The target is the bacterial ribosomal silencing factor RsfS.

Target sequence: MKGKSPSPLELVKLCCRALDEKKAEDVRVLDVSEQSSITDYLVVATGTSDPHLRALRVELEKAIDASGTRILGMETVQDSGWFVVDLFDVMVHIFSPAVRERYGLENLWKDAIEVSVPKLLAAPKASRPRSPKRVSAARKPVKKRSKK

Starting minibinder sequence: NMSPEEIMRKASKDVRVLAEANGLDVEKVLEKVRREGEKLFREGRLSRYPMMIVLPAVIVDFKNQ

This is the structural model for those sequences.
């Protein structure tokens, strides 16, 4: 019995680690919690070919599933150069190079705070909750929040 | 899970933020987003992640004109 899901920043970290391990290019993270009423963090990265995009999707899905986090949606809606993973508090956007250049998604959110990916991946920030025994039955809810 | 109305309300708030941040005519961008949302609604596809793709796509289309 462990906490149902990682915190949003822990989700960001595990997504960035998966992307980095599979050599995604130009991984960037934006904290949009002050600007967006839909999500808190955007993770943006590039896969350099269709097979690379598929490998990134597989690795990302594996890491998220292993954390016990439910994926709310995962879809390629443009022509196979763009896929999105909806984790409620975190949205992961992976692009081919041409599609990333076209949209420049991370540049549209001018007041967002960029989270340093190198620091995120280097820091053993949230020590694993201490004791590895399954976590207590005490639960925090819920407030998983309803964004307005 | 949000109702279609709540999805569109949140999308409209985000569109205002993005349009203003990018120097765009807010009302024109909102109109386009509403049309795209109505299309998704009629198709039974209005949900969180389709709208998260619609917003940046609309913003970028306006920036490039």
């Amino acid at each position: 019995m462990k906490g149902k899901s990682p915190s949003p920043l822990e989700l960001v970290k595990l997504c960035c680690r998966a992307l980095d391990e599979k050599k995604a290019e130009d991984v960037r993270v934006l904290d949009v919690s002050e600007q967006s009423s839909i999500t808190d963090y955007l993770v943006v990265a590039t896969g350099t070919s269709d097979p690379h995009l598929r490998a990134l999707r597989v690795e990302l899905e594996k890491a998220i599933d292993a954390s016990g986090t439910r994926i709310l949606g995962m879809e390629t809606v443009q022509d196979s150069g763009w896929f999105v993973v909806d984790l409620f508090d975190v949205m992961v956007h992976i692009f081919s190079p041409a599609v990333r250049e076209r949209y420049g998604l991370e540049n549209l959110w001018k007041d967002a705070i960029e989270v340093s990916v190198p620091k995120l991946l280097a820091a053993p920030k949230a020590s694993r909750p201490r004791s590895p025994k399954r976590v207590s039955a005490a639960r925090k809810p819920v407030k998983k929040r309803s964004k307005k | 899970n949000m109702s279609p109305e709540e999805i569109m309300r949140k999308a409209s708030k985000d569109v205002r933020v993005l349009a203003e941040a990018n120097g765009l005519d807010v009302e024109k961008v909102l109109e386009k987003v509403r049309r795209e949302g109505e299309k998704l609604f009629r198709e039974g596809r209005l949900s969180r992640y389709p709208m998260m793709i619609v917003l940046p796509a609309v913003i970028v289309d306006f920036k490039n004109q």

All structures and outcomes here are computed rather than measured, and real binding may differ.

## Mutant 1: Val60

Given the replacement of binder valine 60 to leucine, the mutant is expected to bind less well than the running best, for now the starting design. Val60, in helix 3, rests against target Tyr103. Leucine keeps that contact and also reaches target Arg102, so no lost contact explains the decline. Its longer shape may simply fit less comfortably, and valine stays.

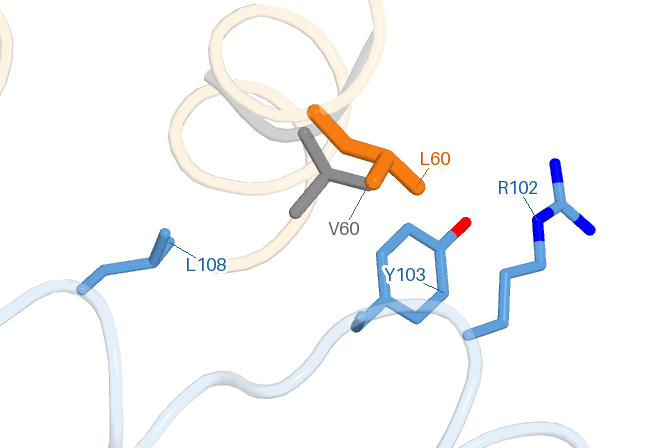
Valine 60 to leucine, with the old side chain in gray, the new one in orange, and target Arg102, Tyr103 and Leu108 in blue. Each close-up shows one of several predicted models, with close polar atoms joined by dashes; the description keeps to bonds found in a majority of the models.

## Mutant 2: Asp14

The aspartate 14 to asparagine mutant is predicted to bind far worse. From helix 1, Asp14 hydrogen bonds to Ser36 and Ser37 in a target loop, including the Ser37 backbone, and lies against Ile38. With asparagine, the binder cannot be placed reliably on the target. The two side chains are similar in size, which suggests that the loop needs the charged, strongly hydrogen-bond-accepting carboxylate. Aspartate stays.

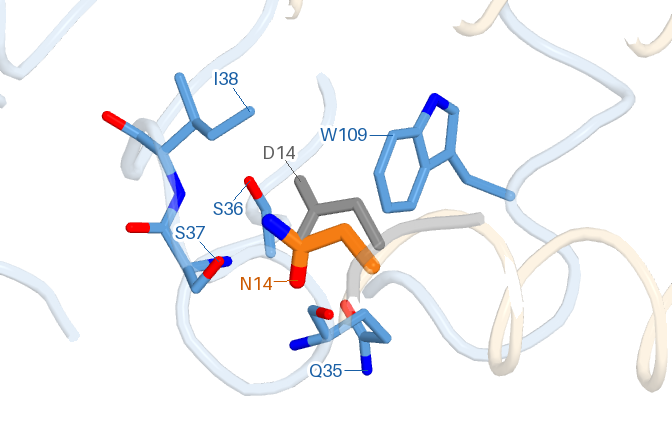
Aspartate 14 to asparagine, laid onto the earlier design's pose, with target Ser36, Ser37, Ile38 and Trp109.

## Mutant 3: Ile53

Changing isoleucine 53 to valine leaves the modelled complex about as stable as before. Ile53, in helix 3, touches target Val77, Trp82 and Val84. The shorter valine keeps only Trp82, and binder Lys10 loses a backbone hydrogen bond to target Ser37. These losses appear tolerable, perhaps because the tryptophan remains covered. The running best keeps isoleucine.

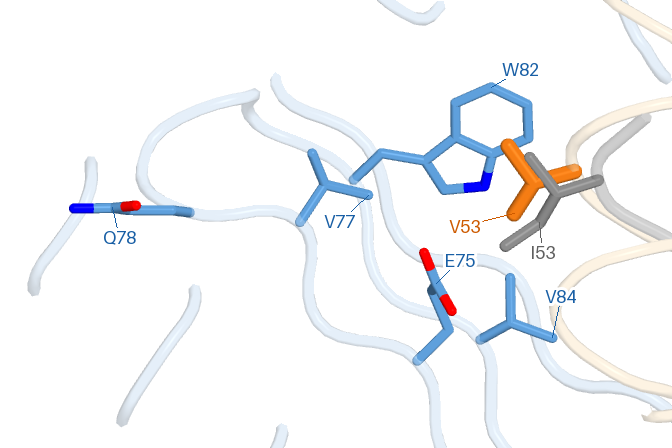
Isoleucine 53 to valine, near target Val77, Trp82 and Val84.

## Mutant 4: Arg48

Predicted binding moves sharply upward when arginine 48 changes to isoleucine. Arg48, in helix 3, forms a salt bridge with target Asp86, hydrogen bonds to the backbones of Ile38 and Phe88, and leans on Phe88. Isoleucine trades all this for a nonpolar contact with Ile38. Elsewhere, binder Arg45 gains a salt bridge with target Glu75, binder Tyr49 meets target Met74, and binder Ile53 reaches Glu75.

Burying a charged group costs favorable interactions with water, which even good polar contacts may not repay. A compact hydrophobic residue plausibly avoids that cost and lets its neighbors settle against the target. This mutant becomes the running best.

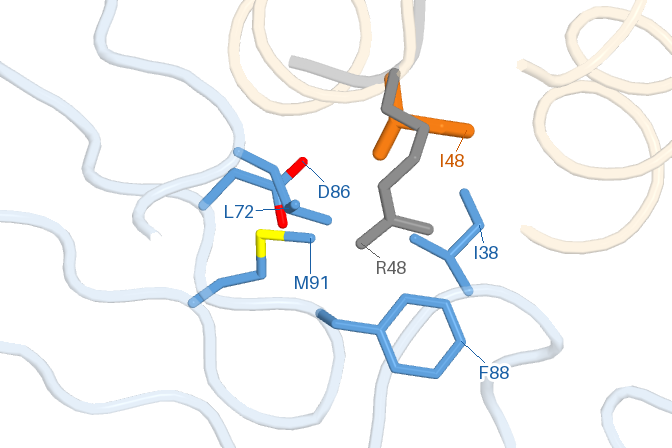
Arginine 48 to isoleucine, with target Ile38, Asp86, Phe88 and Met91.

## Mutant 5: Ala57

The expected effect of alanine 57 to methionine is that binding gets neither stronger nor weaker. Ala57, in helix 3, only grazes target Tyr103, whereas methionine lies against both Tyr103 and Trp82. The added contact may be offset by the cost of ordering a flexible side chain. Alanine is retained.

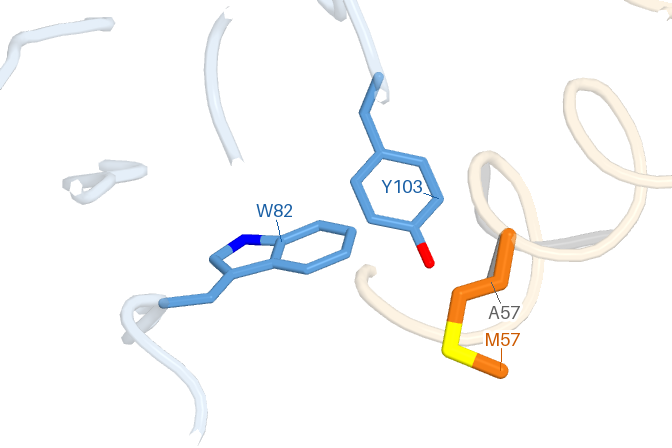
Alanine 57 to methionine, beside target Trp82 and Tyr103.

## Mutant 6: Ile48

With isoleucine 48 changed to valine, the mutant is expected to fall short of the running best. Isoleucine sits against target Ile38, while valine, one carbon smaller, makes only glancing contact with Ile38, Asp86 and Met91. Both are branched and nonpolar, so reach appears to matter here as well as hydrophobicity. Ile48 is carried forward.

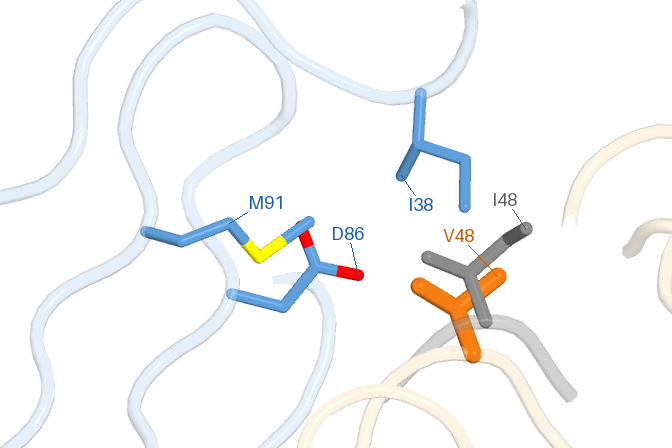
Isoleucine 48 to valine, with target Ile38, Asp86 and Met91.

## Mutant 7: Tyr49

The tyrosine 49 to alanine mutant binds better, according to the prediction. Tyr49, in helix 3, spreads over the target strand residues Gly73, Met74, Glu75 and Asp86. Alanine retains only Met74, but binder Pro50 now touches target Glu75, and binder Asp61 forms a salt bridge with target Arg102. Removing the bulky ring may let the whole helix seat more favorably. Ala49 joins Ile48 in the running best.

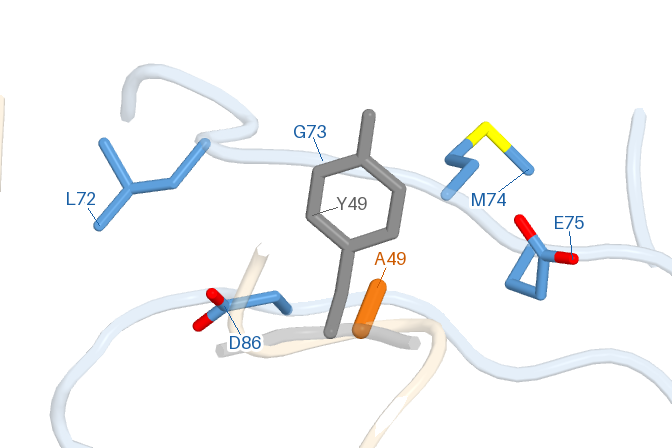
Tyrosine 49 to alanine, alongside target Gly73, Met74, Glu75 and Asp86.

## Mutant 8: Lys13

Changing lysine 13 to alanine leaves the computed stability of the complex essentially unchanged. Lys13, in helix 1, rests on target Ser37, which alanine scarcely reaches. The lysine contact therefore seems to contribute little, even though it involves the loop that binder Asp14 holds. The replacement is not adopted.

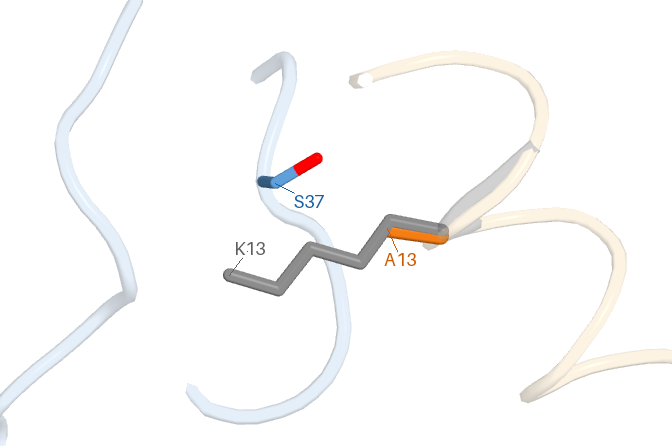
Lysine 13 to alanine, next to target Ser37.

## Mutant 9: Arg9

Per the model, binding moves neither up nor down after arginine 9 changes to aspartate. Neither side chain makes a lasting contact with the target from this helix 1 position, which probably explains why even a charge reversal passes unnoticed. The running best keeps arginine.

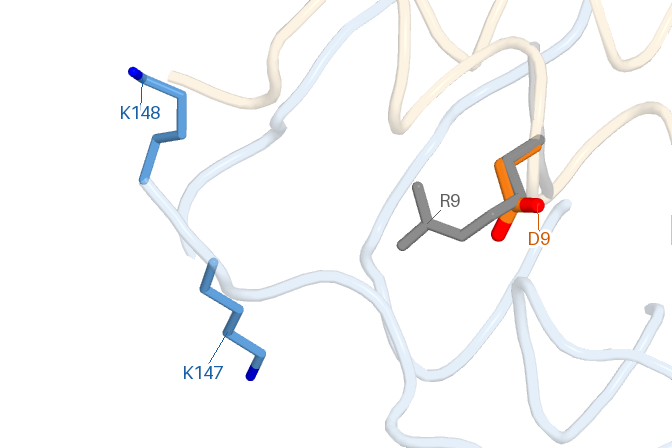
Arginine 9 to aspartate, with target Lys147 and Lys148.

## Mutant 10: Leu18

The predicted effect of leucine 18 to tyrosine is weaker binding. Leu18, in helix 1, nestles against target Leu108 and Trp109. Tyrosine keeps both contacts and adds a hydrogen bond to Trp109, but its surroundings change. Binder Ala21 exchanges packing against target Lys110 for a backbone hydrogen bond, binder Asn22 loses its hydrogen bond to the Leu108 backbone, and binder Ile59 parts from Leu108. The larger ring seems to disturb more than its new bond repays, and leucine stays.

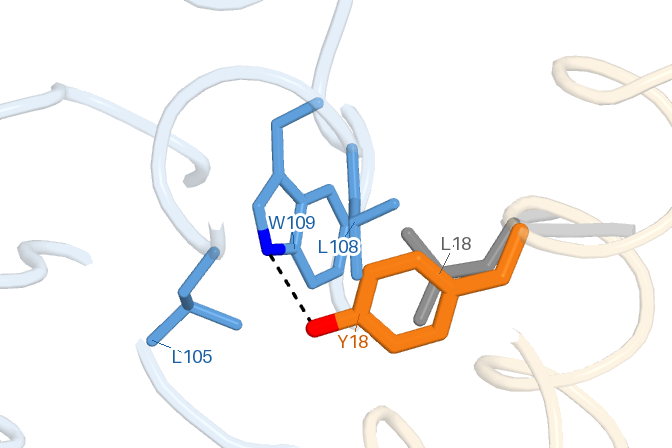
Leucine 18 to tyrosine, near target Leu105, Leu108 and Trp109.

## Mutant 11: Met52

Given methionine 52 to tryptophan, the mutant is expected to trail the running best. Met52, in helix 3, fits against target Ile38 and Met91. Tryptophan additionally touches target Thr39, Leu42, His93 and Trp109, while the salt bridge from binder Asp61 to target Arg102 disappears. A rigid indole may prop the helix out of position where flexible methionine adapts, so a wider footprint need not mean a better fit. Methionine remains.

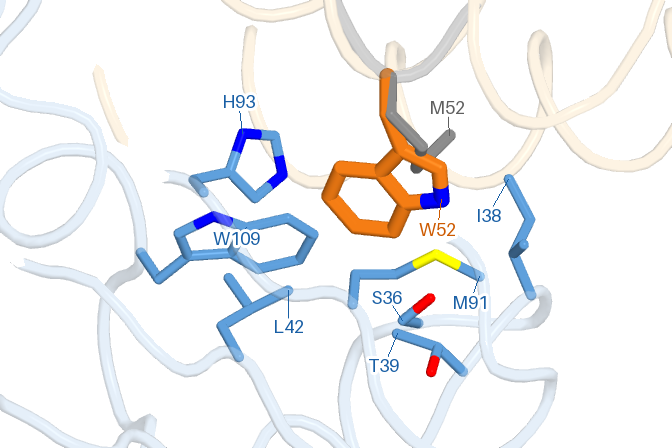
Methionine 52 to tryptophan, among target Ile38, Leu42, Met91, His93 and Trp109.

## Mutant 12: Lys13

The lysine 13 to asparagine mutant is predicted to bind about as well as the running best. Lysine's contact with target Ser37 dwindles to a light brush, as it does with alanine. Two quite different replacements now suggest that neither length nor positive charge is needed here. Lysine stays.

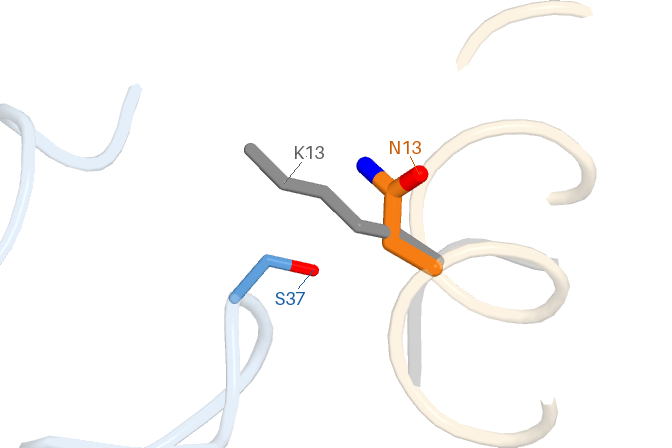
Lysine 13 to asparagine, beside target Ser37.

## Mutant 13: Lys10

Changing lysine 10 to glutamine neither stabilizes nor destabilizes the modelled complex appreciably. Lys10, in helix 1, hydrogen bonds through its own backbone to target Ser37, also bonds to that serine's backbone, and touches target Ile38 and Arg145. Glutamine preserves the first bond and the Ile38 contact. The interactions it gives up appear dispensable, but with nothing gained, the running best is unchanged.

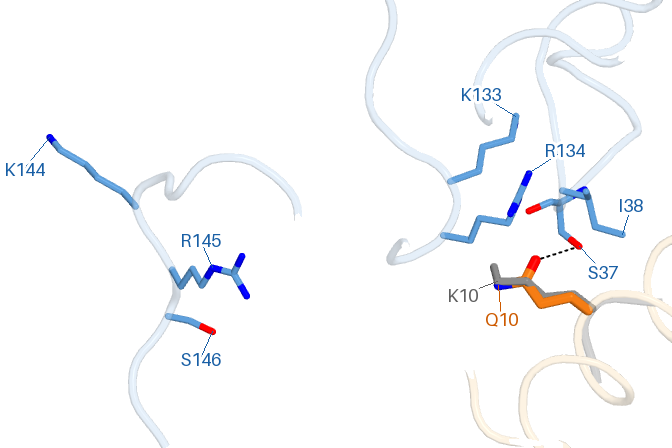
Lysine 10 to glutamine, with target residues including Ser37, Ile38 and Arg145.

## Mutant 14: Ala57

Computed binding holds level after alanine 57 changes to lysine. In the running best, Ala57 now contacts target Tyr103, and lysine extends to Trp82 as well. Like methionine, it can lay a long chain across aromatic rings, and again the extra coverage brings no evident benefit. Alanine is kept.

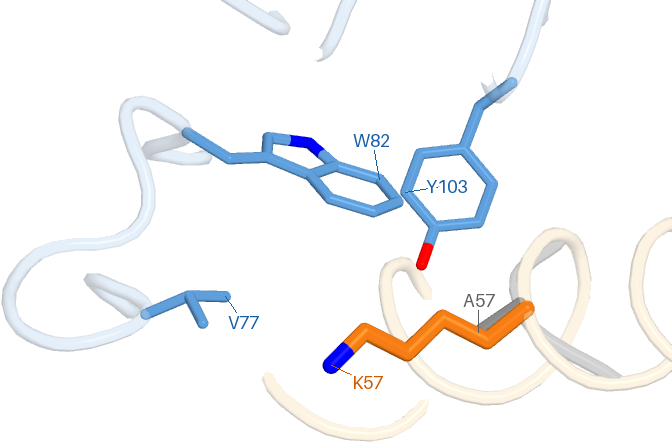
Alanine 57 to lysine, near target Val77, Trp82 and Tyr103.

## Mutant 15: Arg45

The expected effect of arginine 45 to tyrosine is that binding weakens. Arg45 reaches from a binder loop to form a salt bridge with target Glu75, which the uncharged tyrosine only skims. Binder Ala49 also loses target Met74, and binder Asp61 loses its pairing with target Arg102. The charge pair at position 45 may thus help to position helix 3. Arginine stays.

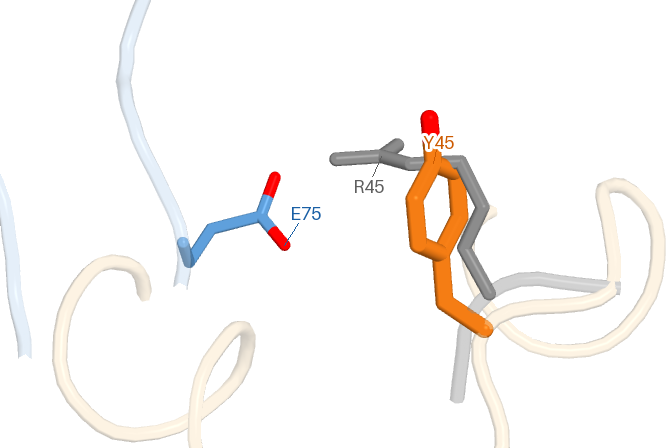
Arginine 45 to tyrosine, with target Glu75.

## Mutant 16: Asn22

With asparagine 22 changed to tryptophan, the mutant is expected to roughly equal the running best. Asn22, in helix 1, hydrogen bonds to the backbone of target Leu108. Tryptophan, also a donor, keeps such a bond and lies against target Leu108 and Lys110. Binder Ala21 gains a backbone hydrogen bond to Lys110, and binder Lys63 no longer sits near that like charge. These changes look favorable, so the contacts do not explain the flat outcome. Asparagine remains.

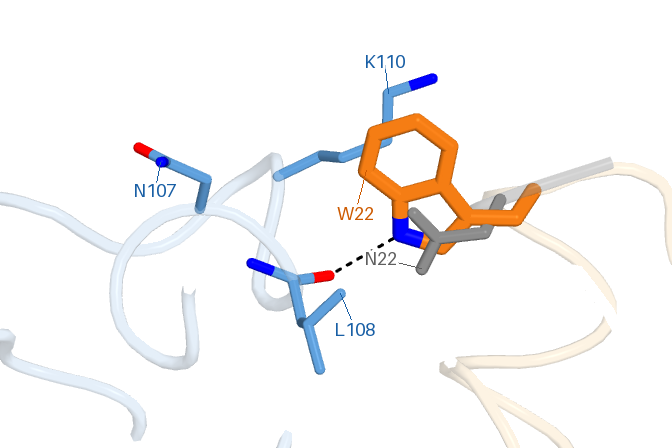
Asparagine 22 to tryptophan, alongside target Asn107, Leu108 and Lys110.

## Mutant 17: Arg9

The arginine 9 to alanine mutant binds about equally well in the prediction. Neither residue engages the target consistently. Positive, negative and small neutral side chains all fare alike here, as befits a position outside the interface. The replacement is not carried forward.

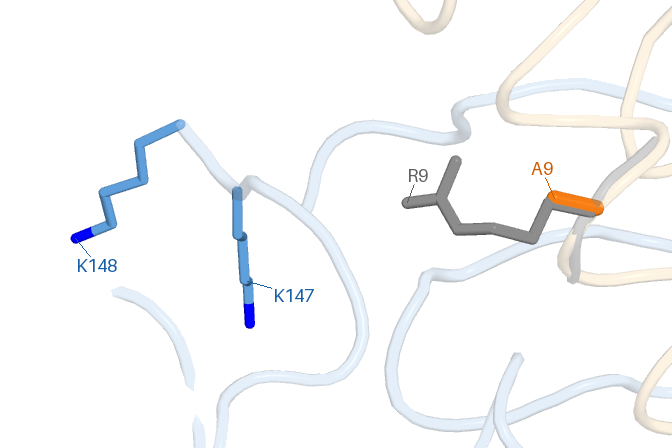
Arginine 9 to alanine, with target Lys147 and Lys148.

## Mutant 18: Asp14

Changing aspartate 14 to asparagine, now alongside Ile48 and Ala49, greatly destabilizes the predicted complex. This time the contacts can be compared. Asparagine still hydrogen bonds to target Ser36 and touches Ile38 and Trp109, but it loses aspartate's packing against Ser36 and its hydrogen bonds to Ser37, including the one to the backbone. Binder Lys63 also leaves the vicinity of target Lys110, which evidently does not compensate.

Asparagine removes the charge and puts a donor NH2 in place of an acceptor oxygen, which likely suits the loop's hydroxyl and backbone NH groups poorly. Aspartate is retained.

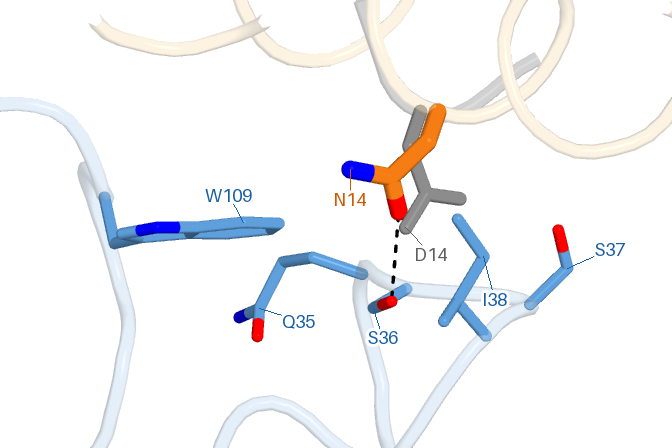
Aspartate 14 to asparagine, near target Ser36, Ser37, Ile38 and Trp109.

## What RsfS wants from a binder

The best design overall carries arginine 48 to isoleucine and tyrosine 49 to alanine. It is predicted to bind far better than the starting design, and its interface is modelled with confidence.

Final sequence: NMSPEEIMRKASKDVRVLAEANGLDVEKVLEKVRREGEKLFREGRLSIAPMMIVLPAVIVDFKNQ

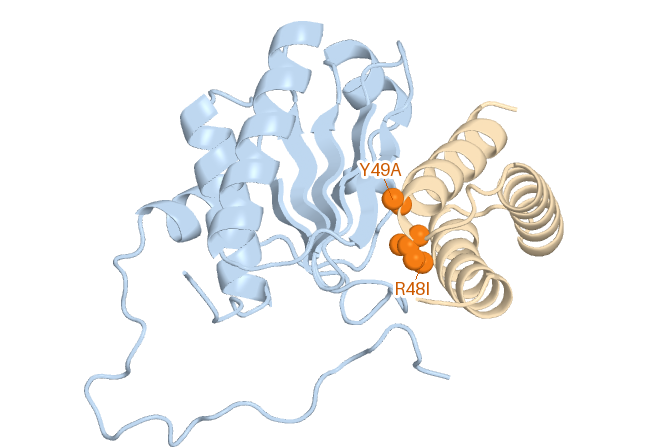
The whole final complex, with the target in pale blue, the binder in pale orange, and the changed side chains, Ile48 and Ala49, as orange spheres.

On binder helix 1, the predictions strongly favor aspartate at position 14, hydrogen bonded to target Ser36 and Ser37. They also prefer leucine to tyrosine at position 18, against target Leu108 and Trp109. In the binder loop, they favor arginine at position 45, paired with target Glu75.

Along helix 3, they favor nonpolar side chains of well-matched size: isoleucine at 48 to reach target Ile38, a small alanine at 49 over target Met74, flexible methionine at 52 against target Ile38 and Met91, and valine at 60 on target Tyr103. Either isoleucine or valine serves at 53, against target Trp82. Binder positions 9, 10, 13, 22 and 57 tolerate the replacements tried without benefiting from them.

The predictions argue most strongly against asparagine at 14 and arginine at 48. They also disfavor valine at 48, leucine at 60, and the aromatic side chains tried at 18, 45, 49 and 52. On this surface, a side chain that preserves its neighbors' contacts is often expected to do better than one that makes more contacts of its own.